Nanobody variants against a putative flagellar basal body rod protein

An arginine on a β-strand stands out in this site, a long, charged side chain amid prolines, glycines and threonines. The target is a putative flagellar basal body rod protein from Hyphomicrobiales, possibly just one domain of it. All structures and outcomes here are computer predictions, not measurements.

Target sequence: MRRTRVMALADVIGIGASGLRAQVVKVATVADNTANARTPGHRKVAAETTSAPAGAGVATGLRHYISSAGTASATGSPTDMMVSGDGFFMVSDGKGNTLLTRSGNFAFDAQSGQLKNAAGYALMATPNGGGAPTPVQLTAEQASSLKVGADGTLASTDADGRSQALYRIPLATTANPDGMTPVAGDAFQPGSASGPARTFVSGQGPGTIRAGYLEDSNVDMATEMTDLVTSQASFMANFRTVRMGIEMLDVVLNMKR

Starting nanobody: EVQLVESGGGLVQPGGSLRLSCAASGRDSPIMNMAWFRQAPGQEREFVAGINWVRGSTLYADSVRGRFTNSRDNSKNTLYLQMNSLRAEDTAVYYCAAGNVIDDDISRAPEDWDYWGQGTLVTVSS

The two are predicted to dock like this:
Amino acid sequence: MRRTRVMALADVIGIGASGLRAQVVKVATVADNTANARTPGHRKVAAETTSAPAGAGVATGLRHYISSAGTASATGSPTDMMVSGDGFFMVSDGKGNTLLTRSGNFAFDAQSGQLKNAAGYALMATPNGGGAPTPVQLTAEQASSLKVGADGTLASTDADGRSQALYRIPLATTANPDGMTPVAGDAFQPGSASGPARTFVSGQGPGTIRAGYLEDSNVDMATEMTDLVTSQASFMANFRTVRMGIEMLDVVLNMKR
Amino acid sequence: EVQLVESGGGLVQPGGSLRLSCAASGRDSPIMNMAWFRQAPGQEREFVAGINWVRGSTLYADSVRGRFTNSRDNSKNTLYLQMNSLRAEDTAVYYCAAGNVIDDDISRAPEDWDYWGQGTLVTVSS
């Protein structure tokens, strides 16, 4: 009888502790979404809970809402761009990795000669003569007159006033974008859950480049505030359960003095 | 549309060498991977060698490892296959293939490749 009740109280404390850990994860995701609510191309994260095996409480996982698009905001910068429709920019992290992103706030970096977004990833594009996509490389003169076309053409104006095509920006997509692995800076890596990523020409696939615009984050601040309030309430309920279990255990242990 | 033109095939004696070329042209889709396949009479198309066009990493069939070398010239958009120590069983039509998939794994399956050349005949006989 006493041994059975002590074991049941320990189980209650364990269940409550798993609930506390779940709420901490939920608050962390709200904090991340809130911090990035104005980050161009940001995709929100949600914590999802499921019932753990019998008597073990809850298990918590993260769900990334990568396929949910934000809205367009005009910026007027010729190197700001977004994808209208489905698709992602190809970017390089400078370490040999090709990543996918919706974050199109590219600017010329005079030190490297590359077009980098705010996360520091370099835009990849196919040189006009063909070949493999490579990080865009520009001179300062080219960058000063750079234009982006809807077909993905990066062009500059030469000394004679003629437009010179330098690169063509490809886009990429997967069968299941939500299955991609997120990496720092609102970039994503394709994997088995997303399916293979395939390149396409802007306007000849499911998406088109739109210069002079940035995609807003898909975070809804009203929803985030509701999730925060709900998480605080759940945290307090679980904390009370753990505290009650500890107090009950203490009573049982004092009966054995 | 991507077009692939193979060249460099011919007749060679056993133990000899050939260098195949595949020139890629077209801008409809960026090429991410290229490969060589071969088909002997009465056989299905067989993977020979592949290359990730962006990173330059390579994959070889076990039957050609150590004898064949893939290489590329990005300025000419051309894939090369250096075939050394050729054997009679290497006799086949060699095909160049290209794909637009962005992953590290080079597929050995012909159905996973988007673009194909016309083929070039390699005959190894004494």
């Amino acid at each position: 009888m006493r041994r059975t009740r002590v074991m049941a109280l320990a189980d209650v404390i364990g269940i409550g502790a798993s609930g506390l850990r779940a709420q901490v994860v939920k608050v962390a995701t709200v904090a991340d979404n809130t911090a990035n609510a104005r980050t161009p191309g940001h995709r929100k994260v949600a914590a999802e809970t499921t019932s753990a095996p019998a008597g073990a409480g809850v298990a918590t996982g993260l769900r990334h809402y990568i396929s949910s698009a934000g809205t367009a905001s005009a910026t007027g910068s010729p190197t700001d761009m977004m994808v209208s429709g489905d698709g992602f920019f190809m970017v390089s992290d400078g370490k040999g990795n090709t990543l996918l992103t919706r974050s199109g706030n590219f600017a010329f970096d005079a030190q490297s000669g590359q077009l980098k977004n705010a996360a520091g990833y370099a835009l990849m594009a196919t040189p006009n003569g063909g070949g493999a996509p490579t990080p865009v490389q520009l001179t300062a003169e080219q960058a000063s007159s750079l234009k982006v076309g809807a077909d993905g053409t990066l062009a500059s104006t030469d000394a004679d006033g003629r437009s010179q095509a330098l690169y063509r920006i490809p886009l990429a997509t997967t069968a299941n974008p939500d299955g991609m692995t997120p990496v720092a800076g609102d970039a994503f890596q394709p994997g088995s859950a997303s399916g293979p990523a395939r390149t396409f020409v802007s306007g000849q696939g499911p998406g088109t480049i739109r210069a002079g615009y940035l995609e807003d984050s898909n975070v809804d601040m009203a929803t985030e505030m509701t999730d925060l309030v709900t998480s605080q309430a759940s945290f307090m309920a679980n904390f009370r359960t753990v505290r009650m279990g500890i107090e009950m255990l203490d009573v049982v242990l004092n009966m054995k003095r | 549309e991507v077009q692939l033109v193979e060249s460099g095939g011919g007749l060679v004696q056993p133990g000899g060498s050939l260098r195949l070329s595949c020139a890629a042209s077209g801008r409809d889709s960026p090429i991410m991977n290229m490969a060589w396949f071969r088909q002997a009479p009465g056989q299905e198309r067989e993977f020979v060698a592949g290359i990730n066009w962006v990173r330059g990493s390579t994959l070889y069939a076990d039957s050609v490892r150590g004898r064949f070398t893939n290489s590329r010239d990005n300025s000419k958009n051309t894939l090369y296959l250096q075939m050394n120590s050729l054997r009679a069983e290497d006799t086949a039509v060699y095909y160049c293939a290209a794909g637009n998939v962005i992953d590290d794994d080079i597929s050995r399956a012909p159905e996973d490749w988007d673009y194909w050349g016309q083929g070039t005949l390699v005959t190894v006989s004494s």

Numbering runs sequentially along each chain, not by an antibody scheme. The arginine is target R198, which forms a salt bridge with nanobody D114 while CDR3 pairs backbone to backbone with its neighbours, A197 and T199. Each variant is built on the incumbent, the best design so far, and compared with it. Swapped residues are always the nanobody's, and the residues they contact are the target's.

1. M32Y replaces a CDR1 methionine lying against target M90, P133 and T199, and D104R reverses a CDR3 charge with no steady partner. Predicted affinity falls sharply, and the starting design stays. The variant has no reliable placement on the target. The rigid tyrosine may fit poorly in this setting, but the swaps cannot be separated.

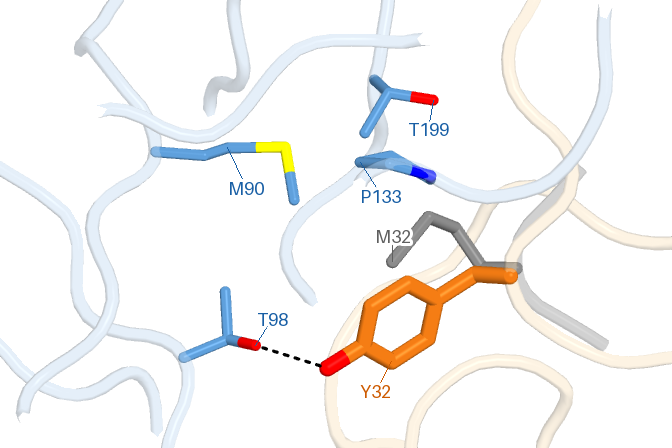
M32Y near target M90, P133 and T199, with the old side chain gray, the new one orange and target residues blue. Here and below, any dashes link polar atoms that lie close in one sampled model; the text counts only contacts that most of the models share.

2. R27Q, W53Y and N100Q come together. R27 in CDR1 hydrogen-bonds to target N128, W53 in CDR2 rests on A132, and N100 in CDR3 bonds to R198 and T199. This variant scores far below the incumbent and finds no settled pose. Glutamine's extra carbon could push the amide at 100 past its partners.

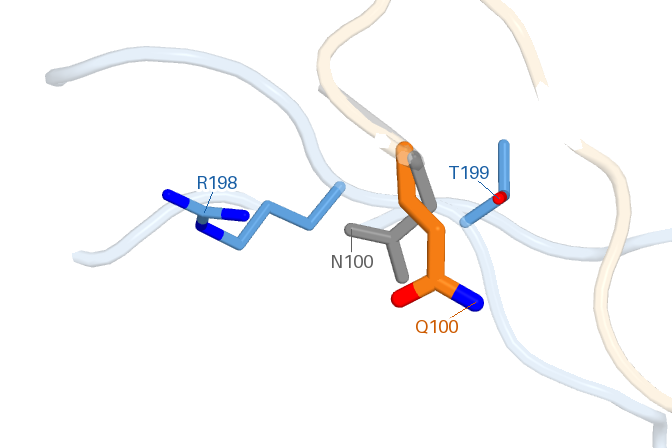
N100Q beside target R198 and T199.

3. P30F joins M32Y and D104R. P30 in CDR1 touches target P133, P170 and T199, M32 touches M90, P133 and T199, and position 104 is free. The modelled interface improves greatly, making this the incumbent. The pose shifts: F30 nestles against T126, R168, I169, P170, F200 and V201, Y32 hydrogen-bonds to T126, and R104 reaches P196 and the G191 backbone. Nanobody D103 gains a bond to the A197 backbone, while N100 loses its bond to R198. Only P30F separates this from variant 1, so it makes the difference in this background, probably by covering a largely nonpolar patch.

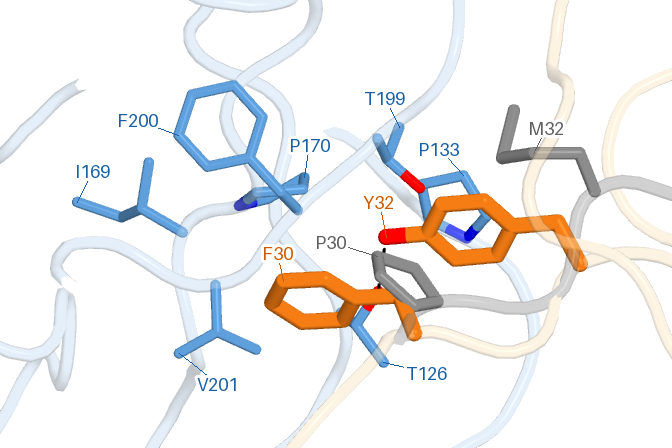
P30F and M32Y among target T126, P133, P170, F200 and V201.

4. S29V changes a serine that grazes target V201, and F30D puts a carboxylate in place of the ring on the P170/F200 patch. The variant is predicted to bind much worse, with no dependable pose. Aspartate is small and costly to bury, a likely handicap on that surface.

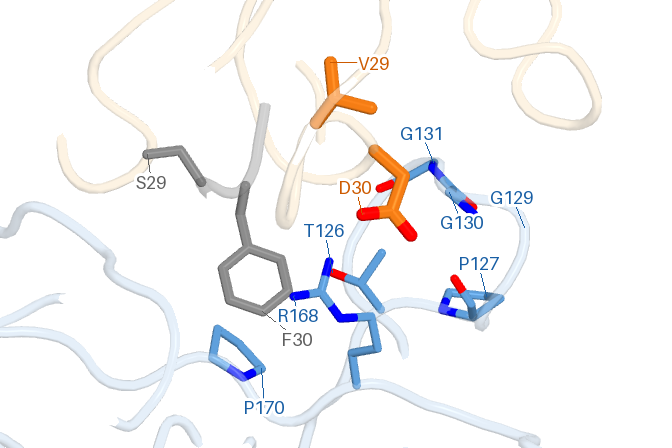
F30D and S29V near target T126, R168 and P170.

5. Y32L, N100P and R104D alter residues that hydrogen-bond to target T126, T199 and G191, respectively. The modelled interface deteriorates badly, and no clear placement emerges. Leucine lacks the hydroxyl, proline lacks a backbone NH for strand pairing, and aspartate cannot donate to a carbonyl, so any of them could contribute.

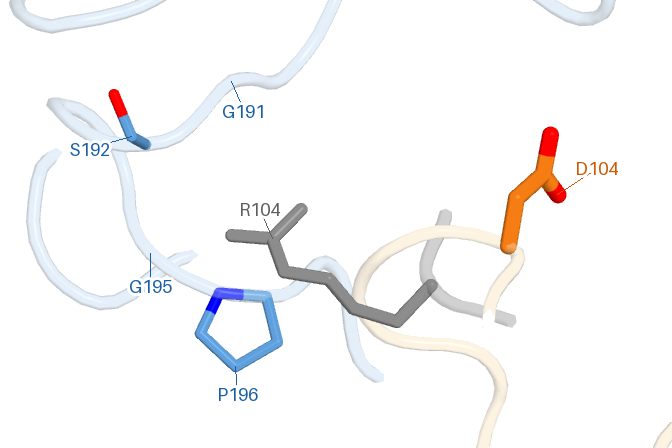
R104D near target G191, G195 and P196.

6. R108E, A109T and P110E rework a CDR3 stretch with no lasting target contact. Predicted affinity is essentially unchanged, and the incumbent stays. The new residues also remain off the target, which may explain the tolerance. Nanobody R104 loses its bond to G191 and sits near the like charge of R198.

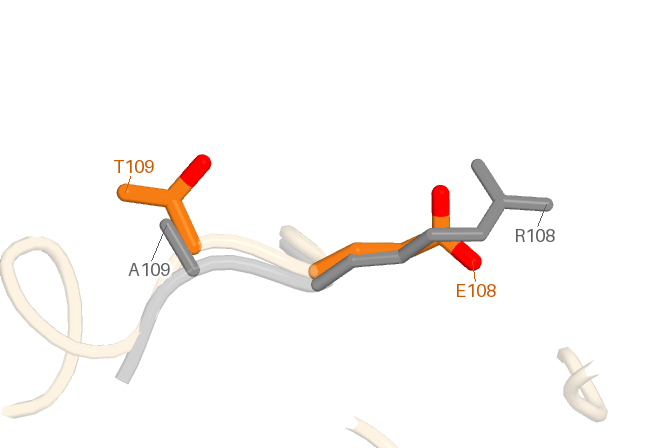
R108E and A109T, with no target residue close enough to be drawn.

7. R55T in CDR2 accompanies I106V and E111G in CDR3, all at positions without a steady partner. Predicted affinity is far lower, and the pose is uncertain. The contacts do not explain this, though glycine might loosen the loop.

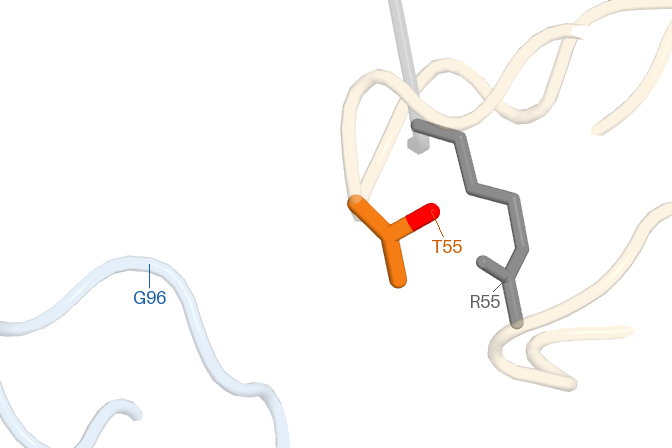
R55T near target G96.

8. R27D, F30V and R104Q change both loops of the main contact. R27 bonds through its backbone to target R168, F30 covers the nonpolar patch, and R104 meets G191 and P196. The variant scores well below the incumbent and has no convincing pose. Any relief of repulsion near R168 seems outweighed, perhaps by loss of the ring.

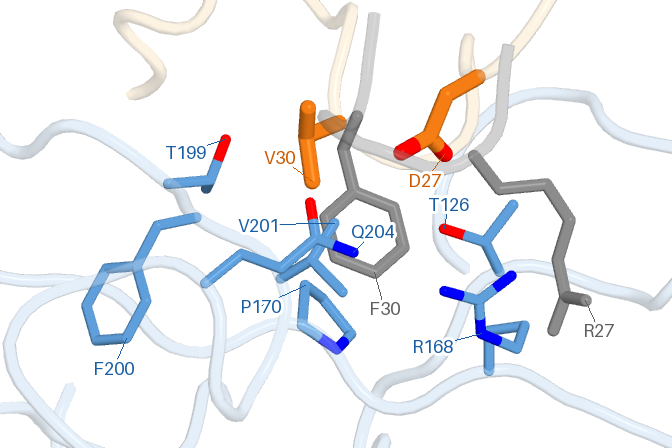
F30V and R27D near target R168, P170, F200 and V201.

9. R27S shortens the arginine beside target R168, and D114E lengthens the salt-bridge partner of R198. Predicted affinity drops steeply, with no trustworthy placement. The bridge may depend on reach as well as charge, or R27 may matter more than its contacts suggest.

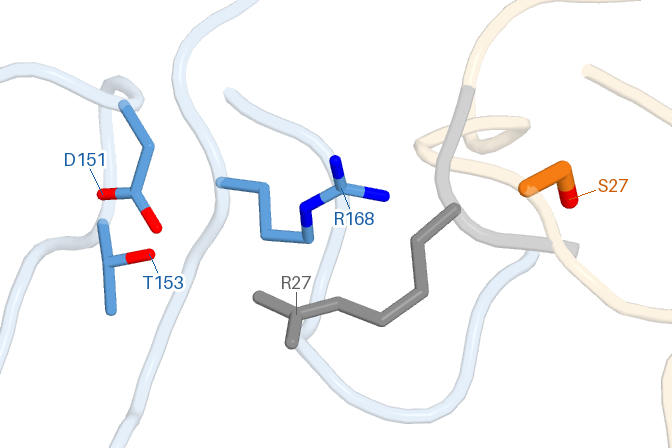
R27S near target D151, T153 and R168.

10. I31E adds charge at a CDR1 position without steady contact, and N100M replaces the asparagine paired with target T199. The variant is predicted to bind far worse, and its pose is unresolved. Methionine keeps the backbone groups but loses the short amide that probably supports the pairing.

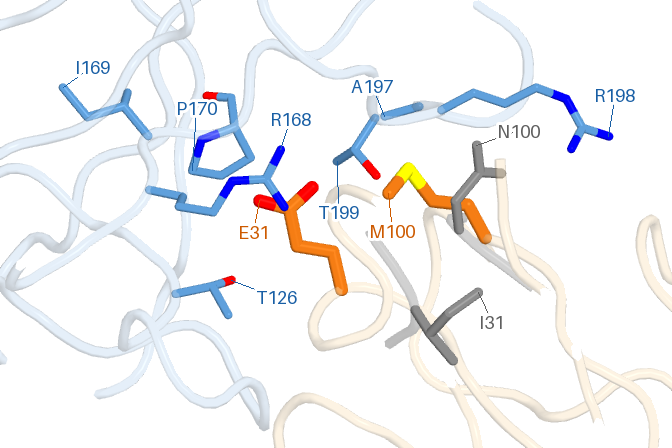
N100M and I31E near target P170, R198 and T199.

11. R27G removes the side chain next to target R168. D103S trims a CDR3 residue that lies on P190, P196 and A197 and bonds to the A197 backbone. The modelled interface deteriorates severely, leaving no firm pose. Serine may fall short of that bond, and glycine may make CDR1 too mobile.

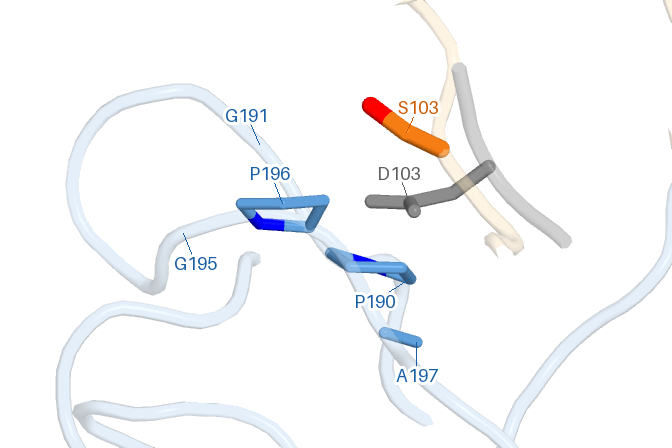
D103S near target P190, P196 and A197.

12. F30I changes the ring on the nonpolar patch, I102P a residue that touches target M90 and pairs with A197, and R104P the contact with G191 and P196. Predicted affinity is much lower, and no placement is reliable. Prolines remove backbone donors and constrain the loop, plausibly disrupting its fit along the strand.

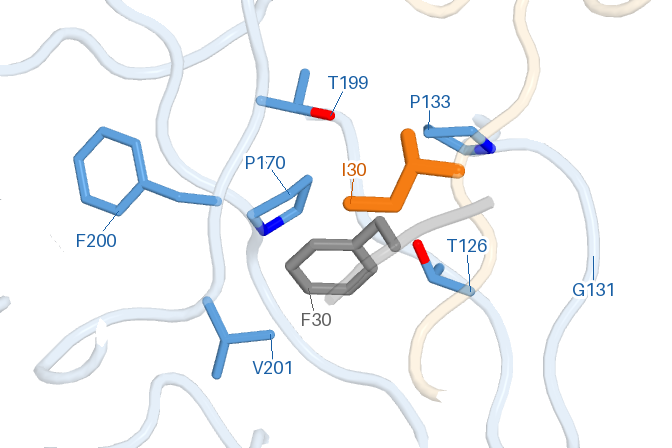
F30I near target T126, P170, F200 and V201.

13. Y32Q, N100L and D114A replace the partners of target T126, T199 and R198, respectively. The result scores far below the incumbent, without a settled pose. Losing a ring, an amide and a salt bridge at once leaves the cause unassigned.

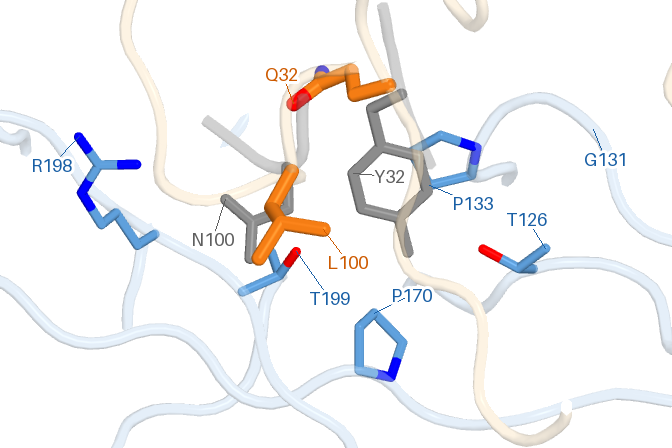
Y32Q and N100L near target T126, P133, R198 and T199.

14. F30V and Y32V shrink the CDR1 aromatics, which together cover target T126, P133, P170, F200 and their neighbours. Predicted affinity falls a long way, although a pose is still obtained. V30 touches P133, P170 and T199, as the original proline did, and V32 only P133. Nanobody R104 loses G191 and P196, while N100 regains its bond to R198. Nonpolar character alone seems insufficient without the rings' size.

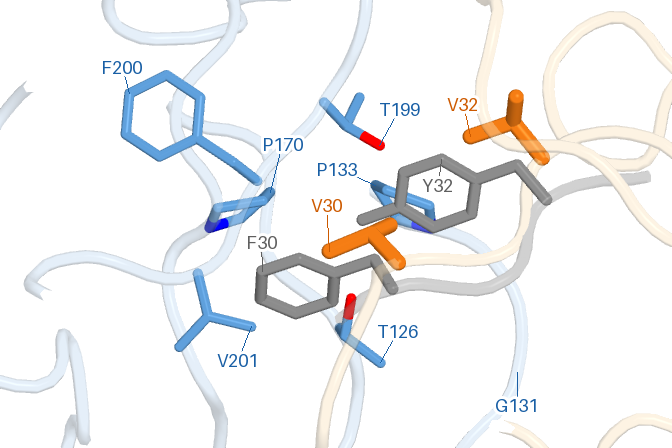
F30V and Y32V among target T126, P133, P170 and F200.

15. D28E extends a residue that only brushes target V201 and Q204, while N100S and D103N alter those bonded to T199 and A197. The variant is predicted to bind considerably worse and lacks a clear pose. Though conservative, the CDR3 swaps change reach or bonding ability where geometry is probably tight.

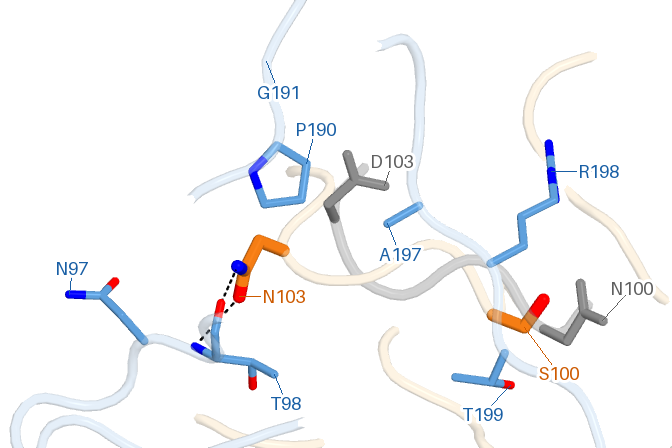
D103N and N100S near target P190, A197, R198 and T199.

16. W53T removes the ring on target A132, and I102V shortens the side chain on M90 and A197. The modelled interface deteriorates sharply, and placement is uncertain. Both swaps give up nonpolar surface, and either could be responsible.

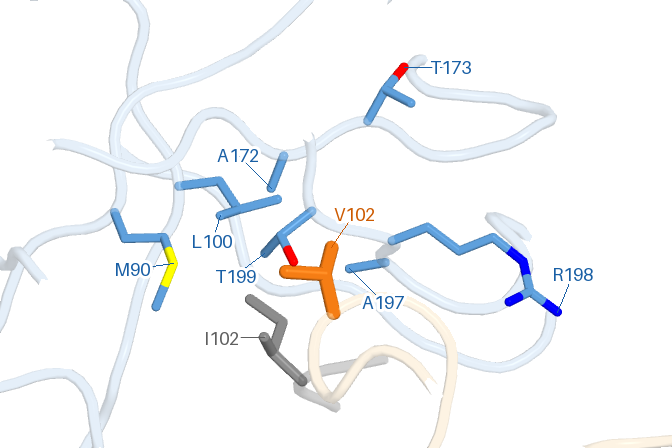
I102V near target M90, A197 and T199.

17. I106V and A109T, seen separately in variants 7 and 6, change CDR3 residues with no steady target contact. Predicted affinity rises clearly, and the variant becomes the incumbent. Neither new residue engages the target, but nanobody R27 now hydrogen-bonds to N128 and its backbone, and N100 to R198. An indirect effect on loop shape is possible, and neither swap can be credited alone.

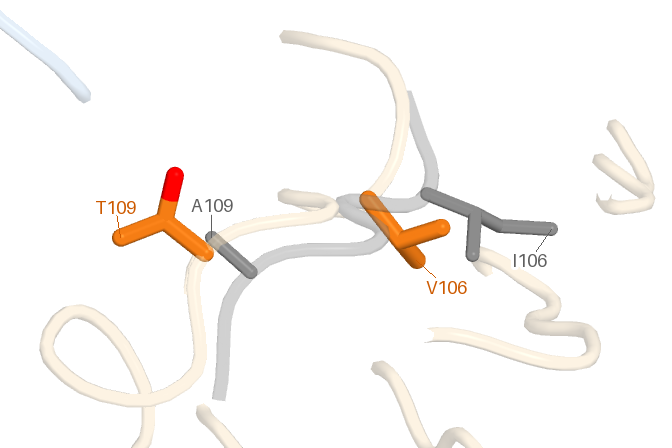
I106V and A109T, with no target residue near enough to be drawn.

Variant 17 is the best overall, carrying P30F, M32Y, D104R, I106V and A109T. It is predicted to bind far better than the starting design, with moderate confidence in the modelled interface.

Final nanobody: EVQLVESGGGLVQPGGSLRLSCAASGRDSFIYNMAWFRQAPGQEREFVAGINWVRGSTLYADSVRGRFTNSRDNSKNTLYLQMNSLRAEDTAVYYCAAGNVIDRDVSRTPEDWDYWGQGTLVTVSS

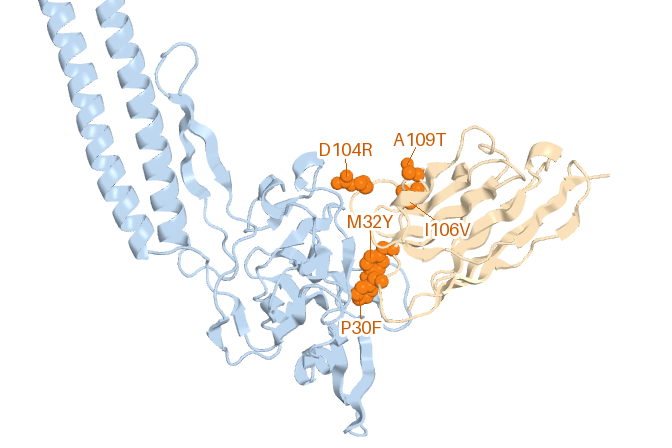
The final complex, with the target pale blue, the nanobody pale orange and side chains that differ from the start as orange spheres.

The predictions favor a binder that covers the target's nonpolar patch around P170, F200 and V201 and pairs with its backbone at A197 and T199. The strongest evidence is for a large aromatic at nanobody position 30, here phenylalanine, accompanied by Y32 against target T126 and P133.

In CDR3, they favor a short amide at 100, a branched nonpolar side chain at 102 against target M90, aspartate at 103, arginine at 104 for the G191–P196 loop, and aspartate at 114 for R198. R27 and W53 are also worth keeping. These preferences are less certain, because each position was changed only alongside others.

The predictions argue against small or charged residues at 30, proline in the pairing segment, and changes in side-chain length at 100. Nanobody positions 108–110 appear the most tolerant, but lying outside the interface does not guarantee that a swap is harmless.